The starting design is a nanobody of 118 residues, docked against a glutaredoxin protein from an unclassified member of the Caudoviricetes, the tailed phages. Both the structures and the binding outcomes described here come from computation; nothing was measured.

Target sequence, possibly one domain of the full protein: MIKTFYTVYTTSAFECPYCKIALDLLRVYGVDFIVKDINIDAGAREEFLAAGHTKVPQCYREDVLIGGSDKLKEHLRMTLVGAQNEAEIERKTKF

Starting nanobody sequence: QVQLVETGGGLVQPGGSLKLSCAASGSISIFDYMGWYRQAPGKQRELVATMKRSGTTRSEDSVKGRFTISRDNAKNTVYLQMNSLKPEDTAVYYCNAAQDGGGYTLYWGQGTQVTVSS

The predicted pose of the binder on its target:
Amino acid sequence: MIKTFYTVYTTSAFECPYCKIALDLLRVYGVDFIVKDINIDAGAREEFLAAGHTKVPQCYREDVLIGGSDKLKEHLRMTLVGAQNEAEIERKTKF
Amino acid sequence: QVQLVETGGGLVQPGGSLKLSCAASGSISIFDYMGWYRQAPGKQRELVATMKRSGTTRSEDSVKGRFTISRDNAKNTVYLQMNSLKPEDTAVYYCNAAQDGGGYTLYWGQGTQVTVSS
């Protein structure tokens, strides 16, 4: 099974409650993710701007844009419900 | 699209003062956060001072007591008053802002150079 991971573009330039919500969702659902801070990481900022983004957070599943924290919440809820089939149950109950 | 333009940078002697301006092409009353950041060559961008919509301000310890952020809503301009300048304050200074809209819309300027040298 190919492992799915998430990327969240955030900023440390100010307190961002939507960014916190996105990260908390990923932690609660137990998925693999990385954080790209566009304030301190010039490469992340260039990717963010090149993608045409103006808002944070921006959440991705691998290379597919999900959107902000509200879109991520809906995505995870629906994906985990759909992933509560045999493959997801096997992963959680293996060993 | 609101644009931010920084002015007021320049060369100044240690102990001197400068006042930076960040002129917005639209109303700054839409911003939930406004702030000044700086980046010296070879270093990461660092926070200098911020202001919330309410007017509450915060400054980093290294500039506290020397730098003051302020605004003029009628002129749509944010300021950074810099006093008692030191060589370590040499950097490009950037004006940033954020607007809440179900996510935070970010605004950046292109920066203004401040050089403190004897």

Numbering runs sequentially along each chain, so the nanobody positions do not follow an antibody scheme. Glutaredoxins are small thiol-redox proteins, and target residues C16 to C19 match their classic CPYC active-site motif.

The nanobody sits over this motif and the loops beside it. Its CDR3 does most of the work. Binder Y104 lies against target F14, C16, P17 and Y18, and its backbone pairs with that of target V56. Binder L106 rests on target F14 and V56, with a backbone pairing to target T54. Binder D100 hydrogen-bonds to target Y18, and the backbone of binder G101 hydrogen-bonds to target K55. From CDR1, binder Y33 touches target F14. In the framework, binder Y37 reaches the backbone of target A13, binder W108 covers target L49, and binder R45 lies near target R45, a pairing of like charges.

With L106D in place, binding to the target is predicted to be far weaker than for the parent, which here is the starting design. L106 is a CDR3 residue set against target F14 and V56. The model finds no reliable placement for D106, so its new contacts cannot be read. A likely reason for the drop is that a charged carboxylate replaces a greasy side chain in a largely nonpolar spot. The parent is unchanged.

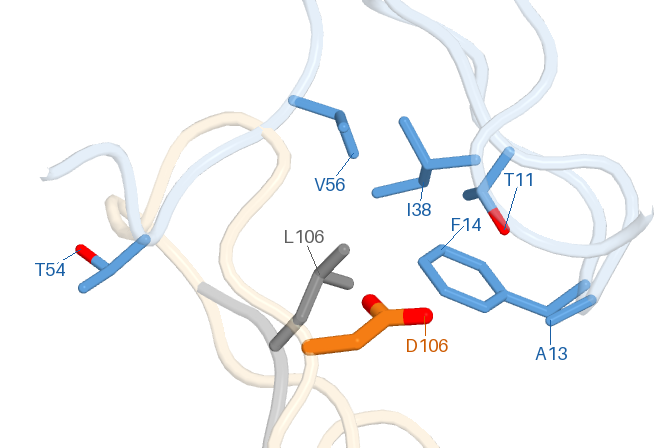
L106D laid onto the earlier design's pose, with the old side chain gray, the new one orange and target residues including F14, I38 and V56 blue. In every panel, a dashed line is a polar contact in that particular model; the text counts only contacts that most of the models share.

Once Y33H is made, the binder is predicted to grip the target more tightly than the parent does. Position 33, in CDR1, faces target F14 before and after, so the direct contact is kept with a smaller, more polar ring. Around it, binder N96 now touches target F14, the side chain of binder Y104 hydrogen-bonds to the backbone of target E15, and binder L106 moves from target F14 towards T11. The smaller ring may allow this resettling. Y33H is carried forward, and the design containing it becomes the parent.

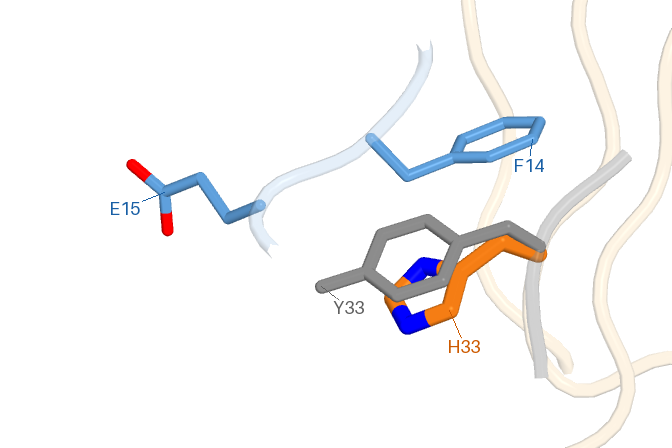
Y33H beside target residues F14 and E15.

The variant of the binder with F31M and D100E is predicted to lose affinity. F31, in CDR1, has no lasting contact with the target, and neither does M31. In CDR3, E100 keeps both the hydrogen bond and the contact that D100 makes with target Y18. The visible losses lie elsewhere: binder N96 leaves target F14, and binder Y104 gives up its hydrogen bond to the backbone of target E15. The contacts do not show which substitution is responsible. Neither is kept.

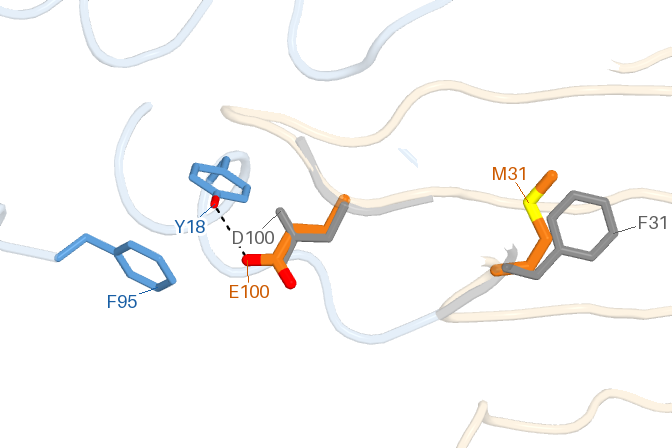
F31M and D100E, with target residues Y18 and F95.

With G102L and L106R, both in CDR3, binding is computed to come out far weaker than for the parent. G102 only grazes target Y18, whereas L106 sits among target T11, I38 and V56 and pairs through its backbone with target T54. Neither new side chain can be placed with confidence. The charge of R106 probably suits that mostly nonpolar setting poorly, but the pair cannot be separated, so the share due to L102 is unknown. The parent stands.

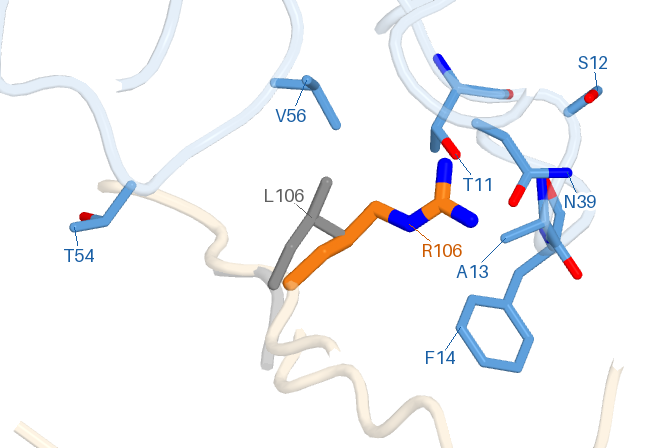
L106R laid onto the earlier design's pose, near target residues T11, F14, T54 and V56.

In the presence of T50G and G102Y, predicted binding to the target appears diminished. T50, in CDR2, has a marginal contact with target F14, which G50 lacks. In CDR3, Y102 adds a large ring yet gains only slight contact with target Y18 and K55. Binder N96 also leaves target F14, and binder Y104 loses its hydrogen bond to the backbone of target E15. The added bulk at 102 seems to buy little, though the two effects remain entangled. The step is not carried forward.

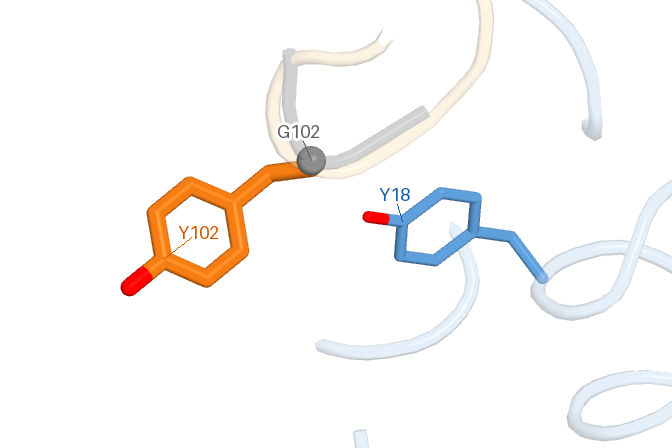
G102Y beside target residue Y18.

The model suggests that Y104W leaves affinity for the target lower than before. In the parent, Y104 lies at the centre of CDR3, touching target E15, C16, P17 and Y18. W104 retains most of this, including the hydrogen bond to the backbone of target E15 and the backbone pairing with target V56, but it loses touch with target Y18. The larger ring system may simply fit less well. Y104 remains in the parent.

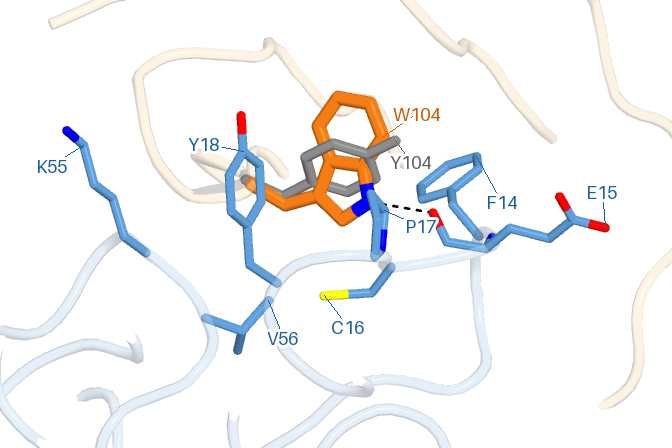
Y104W among target residues E15, C16, P17, Y18 and V56.

With H33M in place, binding to the target is predicted to be weaker than for the parent. This step returns to the CDR1 position already changed from tyrosine to histidine. M33 still touches target F14, so the contacts alone do not explain the drop. One possibility is that a flexible, nonpolar chain is a poorer partner for the phenylalanine than histidine's flat, polar ring. H33 stays.

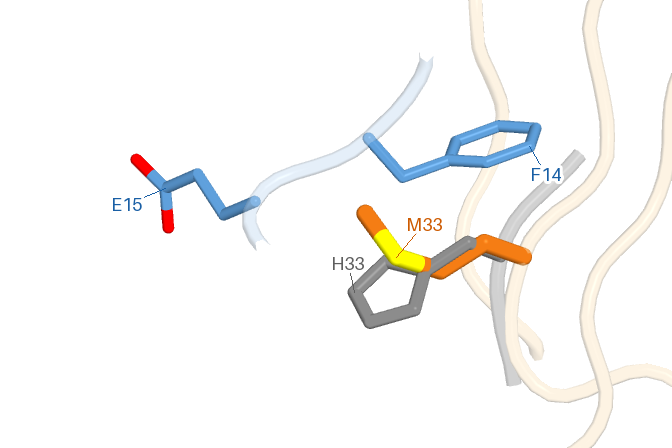
H33M beside target residues F14 and E15.

Once T50V and L106V are made, the binder is predicted to grip the target less tightly than the parent does. In CDR2, T50 has a faint contact with target F14, and V50 has an equally faint one with target A13. In CDR3, V106 keeps the backbone pairing with target T54 but trades target T11, I38 and V56 for F14 and F48. Binder Y104 also loses its hydrogen bond to the backbone of target E15. Valine's shorter side chain may reach less of the original pocket, but the two substitutions cannot be told apart here. Neither enters the parent.

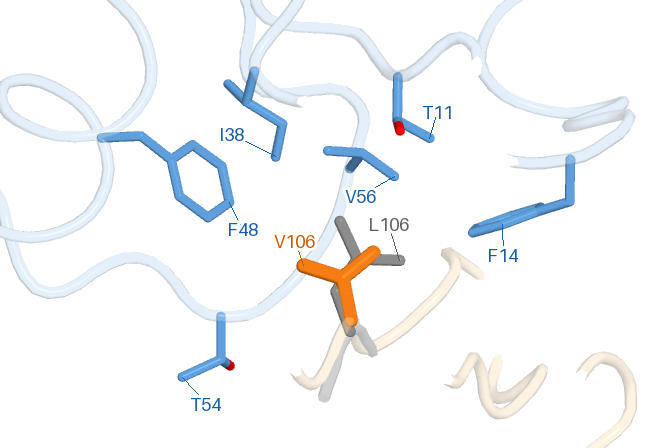
L106V near target residues T11, F14, I38, F48 and V56.

The variant of the binder with G103D and Y104W is predicted to lose a great deal of affinity. G103, in CDR3, lightly touches target Y18, K55 and V56; D103 settles against target K55 alone. W104 contacts target C16, P17, Y18 and V56 but no longer hydrogen-bonds to the backbone of target E15. Y104W by itself costs less against this same parent, so adding G103D appears to deepen the loss, even though its negative charge lies near a lysine. The contacts do not say why. The parent is retained.

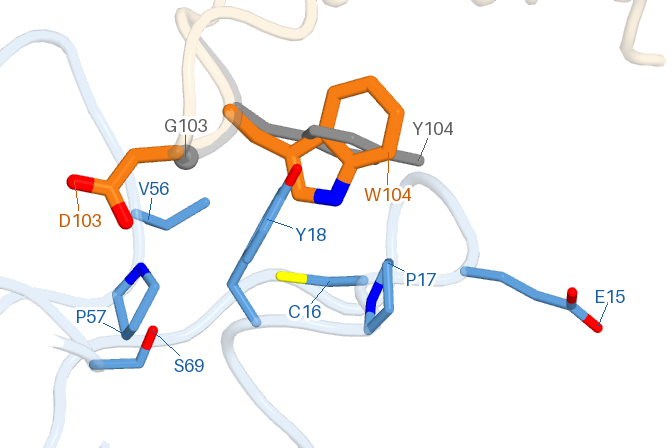
G103D and Y104W near target residues E15, C16, P17, Y18 and V56.

With G101N and Y104L, binding is computed to come out stronger than for the parent. L104 has a smaller footprint than Y104: it touches target C16 and V56, keeps the backbone pairing with V56, and gives up E15, P17 and Y18. N101 makes only slight contact with target K55, where the backbone of G101 had hydrogen-bonded. Meanwhile binder K52 forms a salt bridge with target E15. That opposite-charge pairing may help offset the losses, but credit cannot be divided between the substitutions. Both are carried into the new parent.

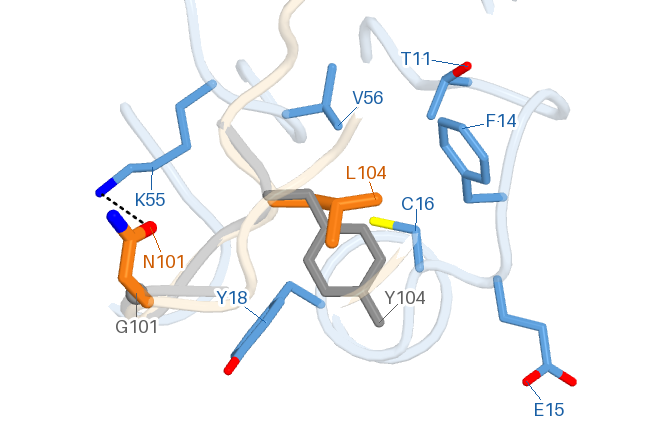
G101N and Y104L near target residues E15, C16, Y18, K55 and V56.

In the presence of D100F and L104F, predicted binding to the target appears greatly diminished. Both positions are in CDR3. F100 lies on target P17 and loses the hydrogen bond that D100 makes with target Y18. F104 touches more of the target than L104 does, reaching T11, F14 and E15 as well as C16 and V56. Wider contact is evidently not enough here; the loss of a polar partner for target Y18 may contribute. The parent keeps D100 and L104.

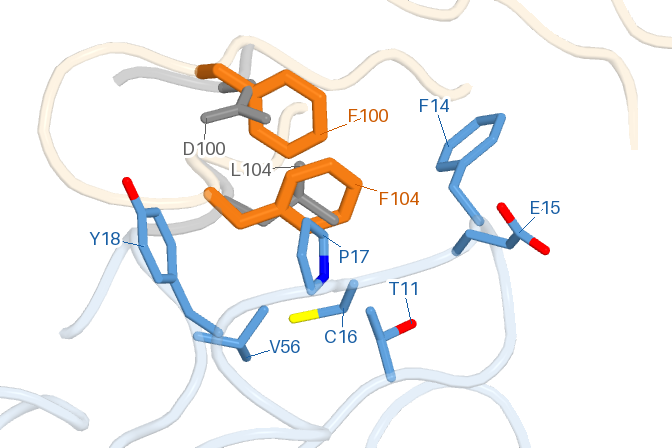
D100F and L104F near target residues F14, C16, P17, Y18 and V56.

The model suggests that A97V leaves affinity for the target about where it was. A97, in CDR3, only brushes target F14, and V97 does the same. Nearby, binder L104 loses its side-chain contact with target V56, and binder W108 loses target F48. A small nonpolar residue replaces another at a spot with little direct contact, which fits the small predicted effect. The substitution is not carried forward.

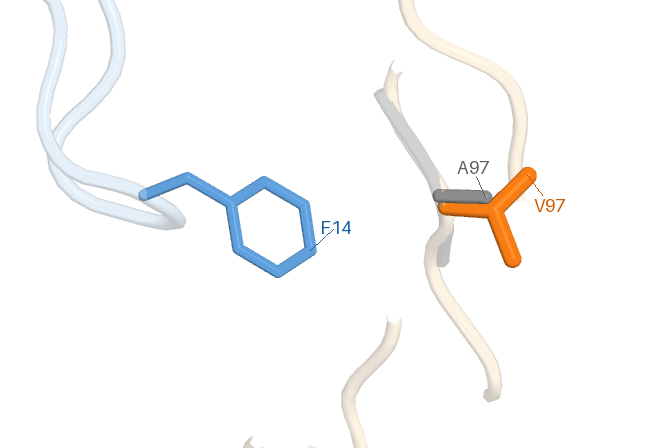
A97V beside target residue F14.

With D100E and G102R in place, binding to the target is predicted to be stronger than for the parent. The two CDR3 residues exchange roles. E100 has no lasting contact with the target, whereas R102 takes over the hydrogen bond to target Y18, lies against that ring and forms a salt bridge with target D70. Binder K52 loses its salt bridge with target E15, and binder L104 its side-chain contact with target V56. The new charge pairing with D70 is a plausible source of the gain, though the substitutions arrive together. Both join the parent.

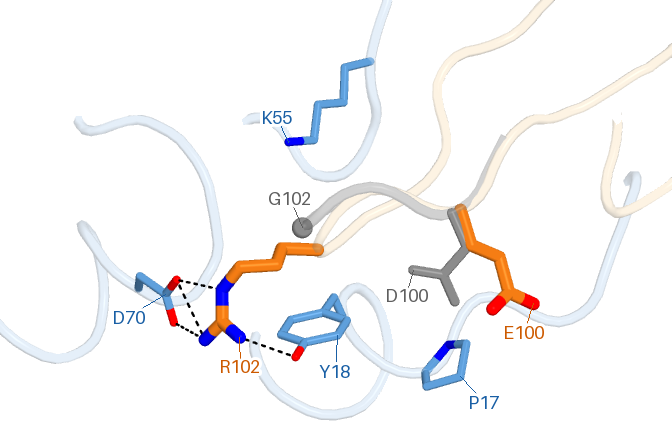
D100E and G102R near target residues P17, Y18, K55 and D70.

Once N96M and L106H are made, the binder is predicted to grip the target far less tightly than the parent does. In the parent, N96 touches target F14, and L106 rests on target T11, I38 and V56. Neither M96 nor H106 can be placed reliably. Histidine is more polar than leucine and may suit the nonpolar side of that pocket poorly, but the contribution of M96 is unresolved. The parent is unchanged.

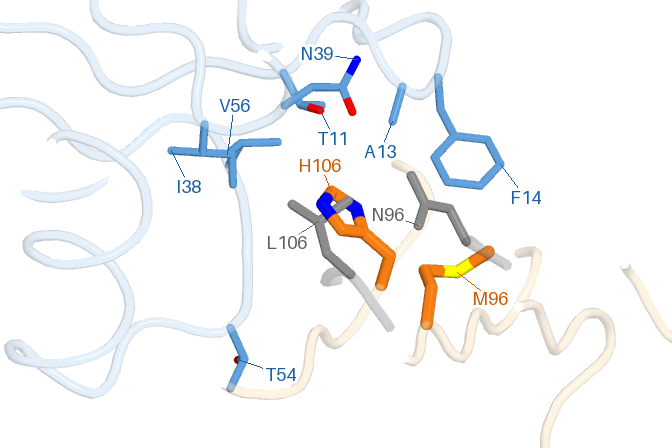
N96M and L106H near target residues F14, I38, N39, T54 and V56.

The G35S variant of the binder is predicted to lose affinity. G35, in CDR1, barely meets target F14, while S35 makes a fuller contact. Binder L106 also gains target F14, but binder T50 loses it. The extra side chain may crowd a place that suits glycine, so more contact with F14 does not bring a predicted benefit. G35 is retained.

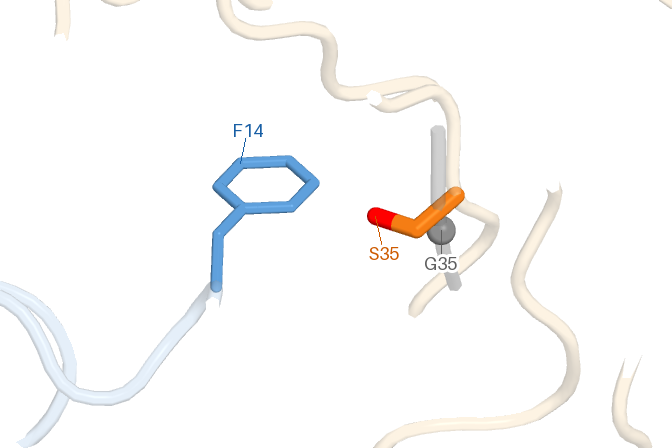
G35S beside target residue F14.

With R102G and L104Y, binding is computed to come out far weaker than for the parent. G102 loses the hydrogen bond to target Y18 and the salt bridge with target D70. Y104 spreads over target F14, C16, P17 and Y18, and E100 regains a hydrogen bond to Y18, yet binder T50 and N96 both leave target F14. Losing the charge pairing with D70 is a likely part of the cost, although the effect of Y104 cannot be separated from it. R102 and L104 remain.

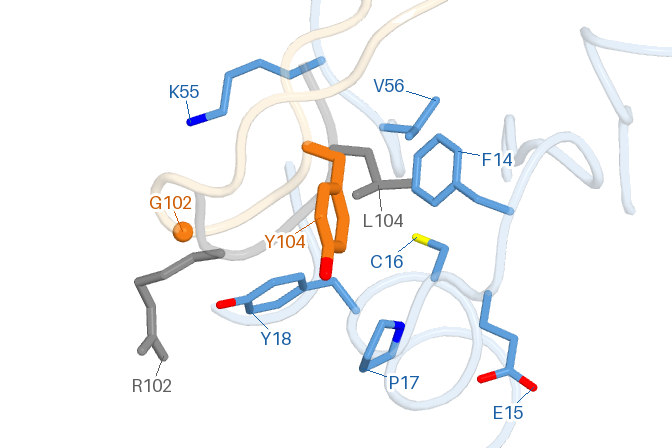
R102G and L104Y near target residues C16, P17, Y18, K55 and V56.

In the presence of L106V, predicted binding to the target appears essentially unaffected. V106 leaves target T11, I38 and V56 for F48 while keeping the backbone pairing with target T54. Binder N96 gains a hydrogen bond to target N39, and binder T105 touches target T54. Valine remains nonpolar, which may be why the change is tolerated. The parent keeps L106.

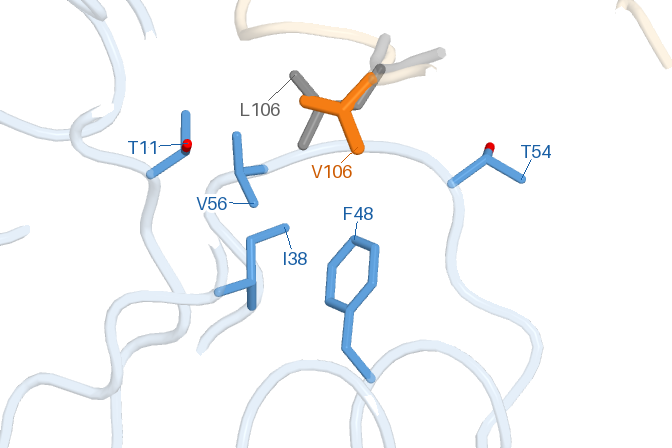
L106V near target residues T11, I38, F48, T54 and V56.

That is the last step. The best design is therefore the parent left by D100E and G102R. It carries Y33H, D100E, G101N, G102R and Y104L, and its predicted binding is far stronger than that of the starting design.

Final nanobody sequence: QVQLVETGGGLVQPGGSLKLSCAASGSISIFDHMGWYRQAPGKQRELVATMKRSGTTRSEDSVKGRFTISRDNAKNTVYLQMNSLKPEDTAVYYCNAAQENRGLTLYWGQGTQVTVSS

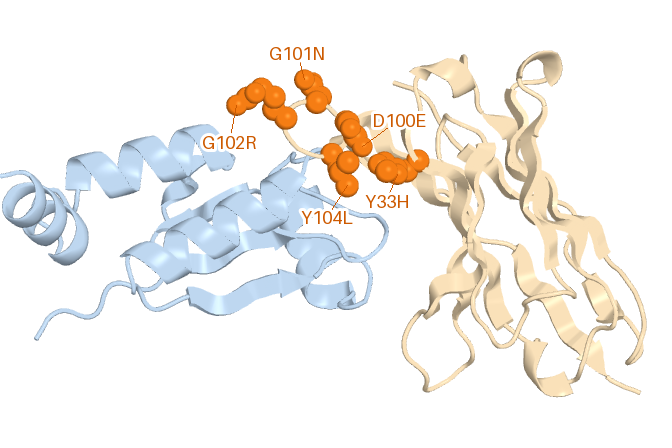
The whole final complex, with the target pale blue, the binder pale orange and the side chains that differ from the start shown as orange spheres.

The predictions favor a binder that meets this target with a few well-matched side chains rather than the widest possible contact. At position 106, against target T11, I38 and V56, they favor a nonpolar residue: leucine serves well and valine is tolerated in the final setting. Aspartate there is strongly disfavored, while arginine and histidine fail only in pairs, so the case against them is less certain.

At position 33, facing target F14, histidine is preferred to both tyrosine and methionine. At 104, near target C16 and V56, leucine appears in the improved designs. Tryptophan is disfavored there, and phenylalanine and tyrosine do badly in later pairs, so large rings look like a poor choice.

At 102, arginine is favored for its reach to target Y18 and D70, although its gain arrives with D100E and its removal is tested only with L104Y. Position 100 accepts either acid in improved designs, while phenylalanine there is doubtful. Glycine is best kept at 35 and probably at 103, where aspartate seems to add to the harm of W104. Position 97 tolerates valine. Changes at 50 and 96 accompany losses, but only alongside other substitutions, so keeping threonine and asparagine there is the cautious choice.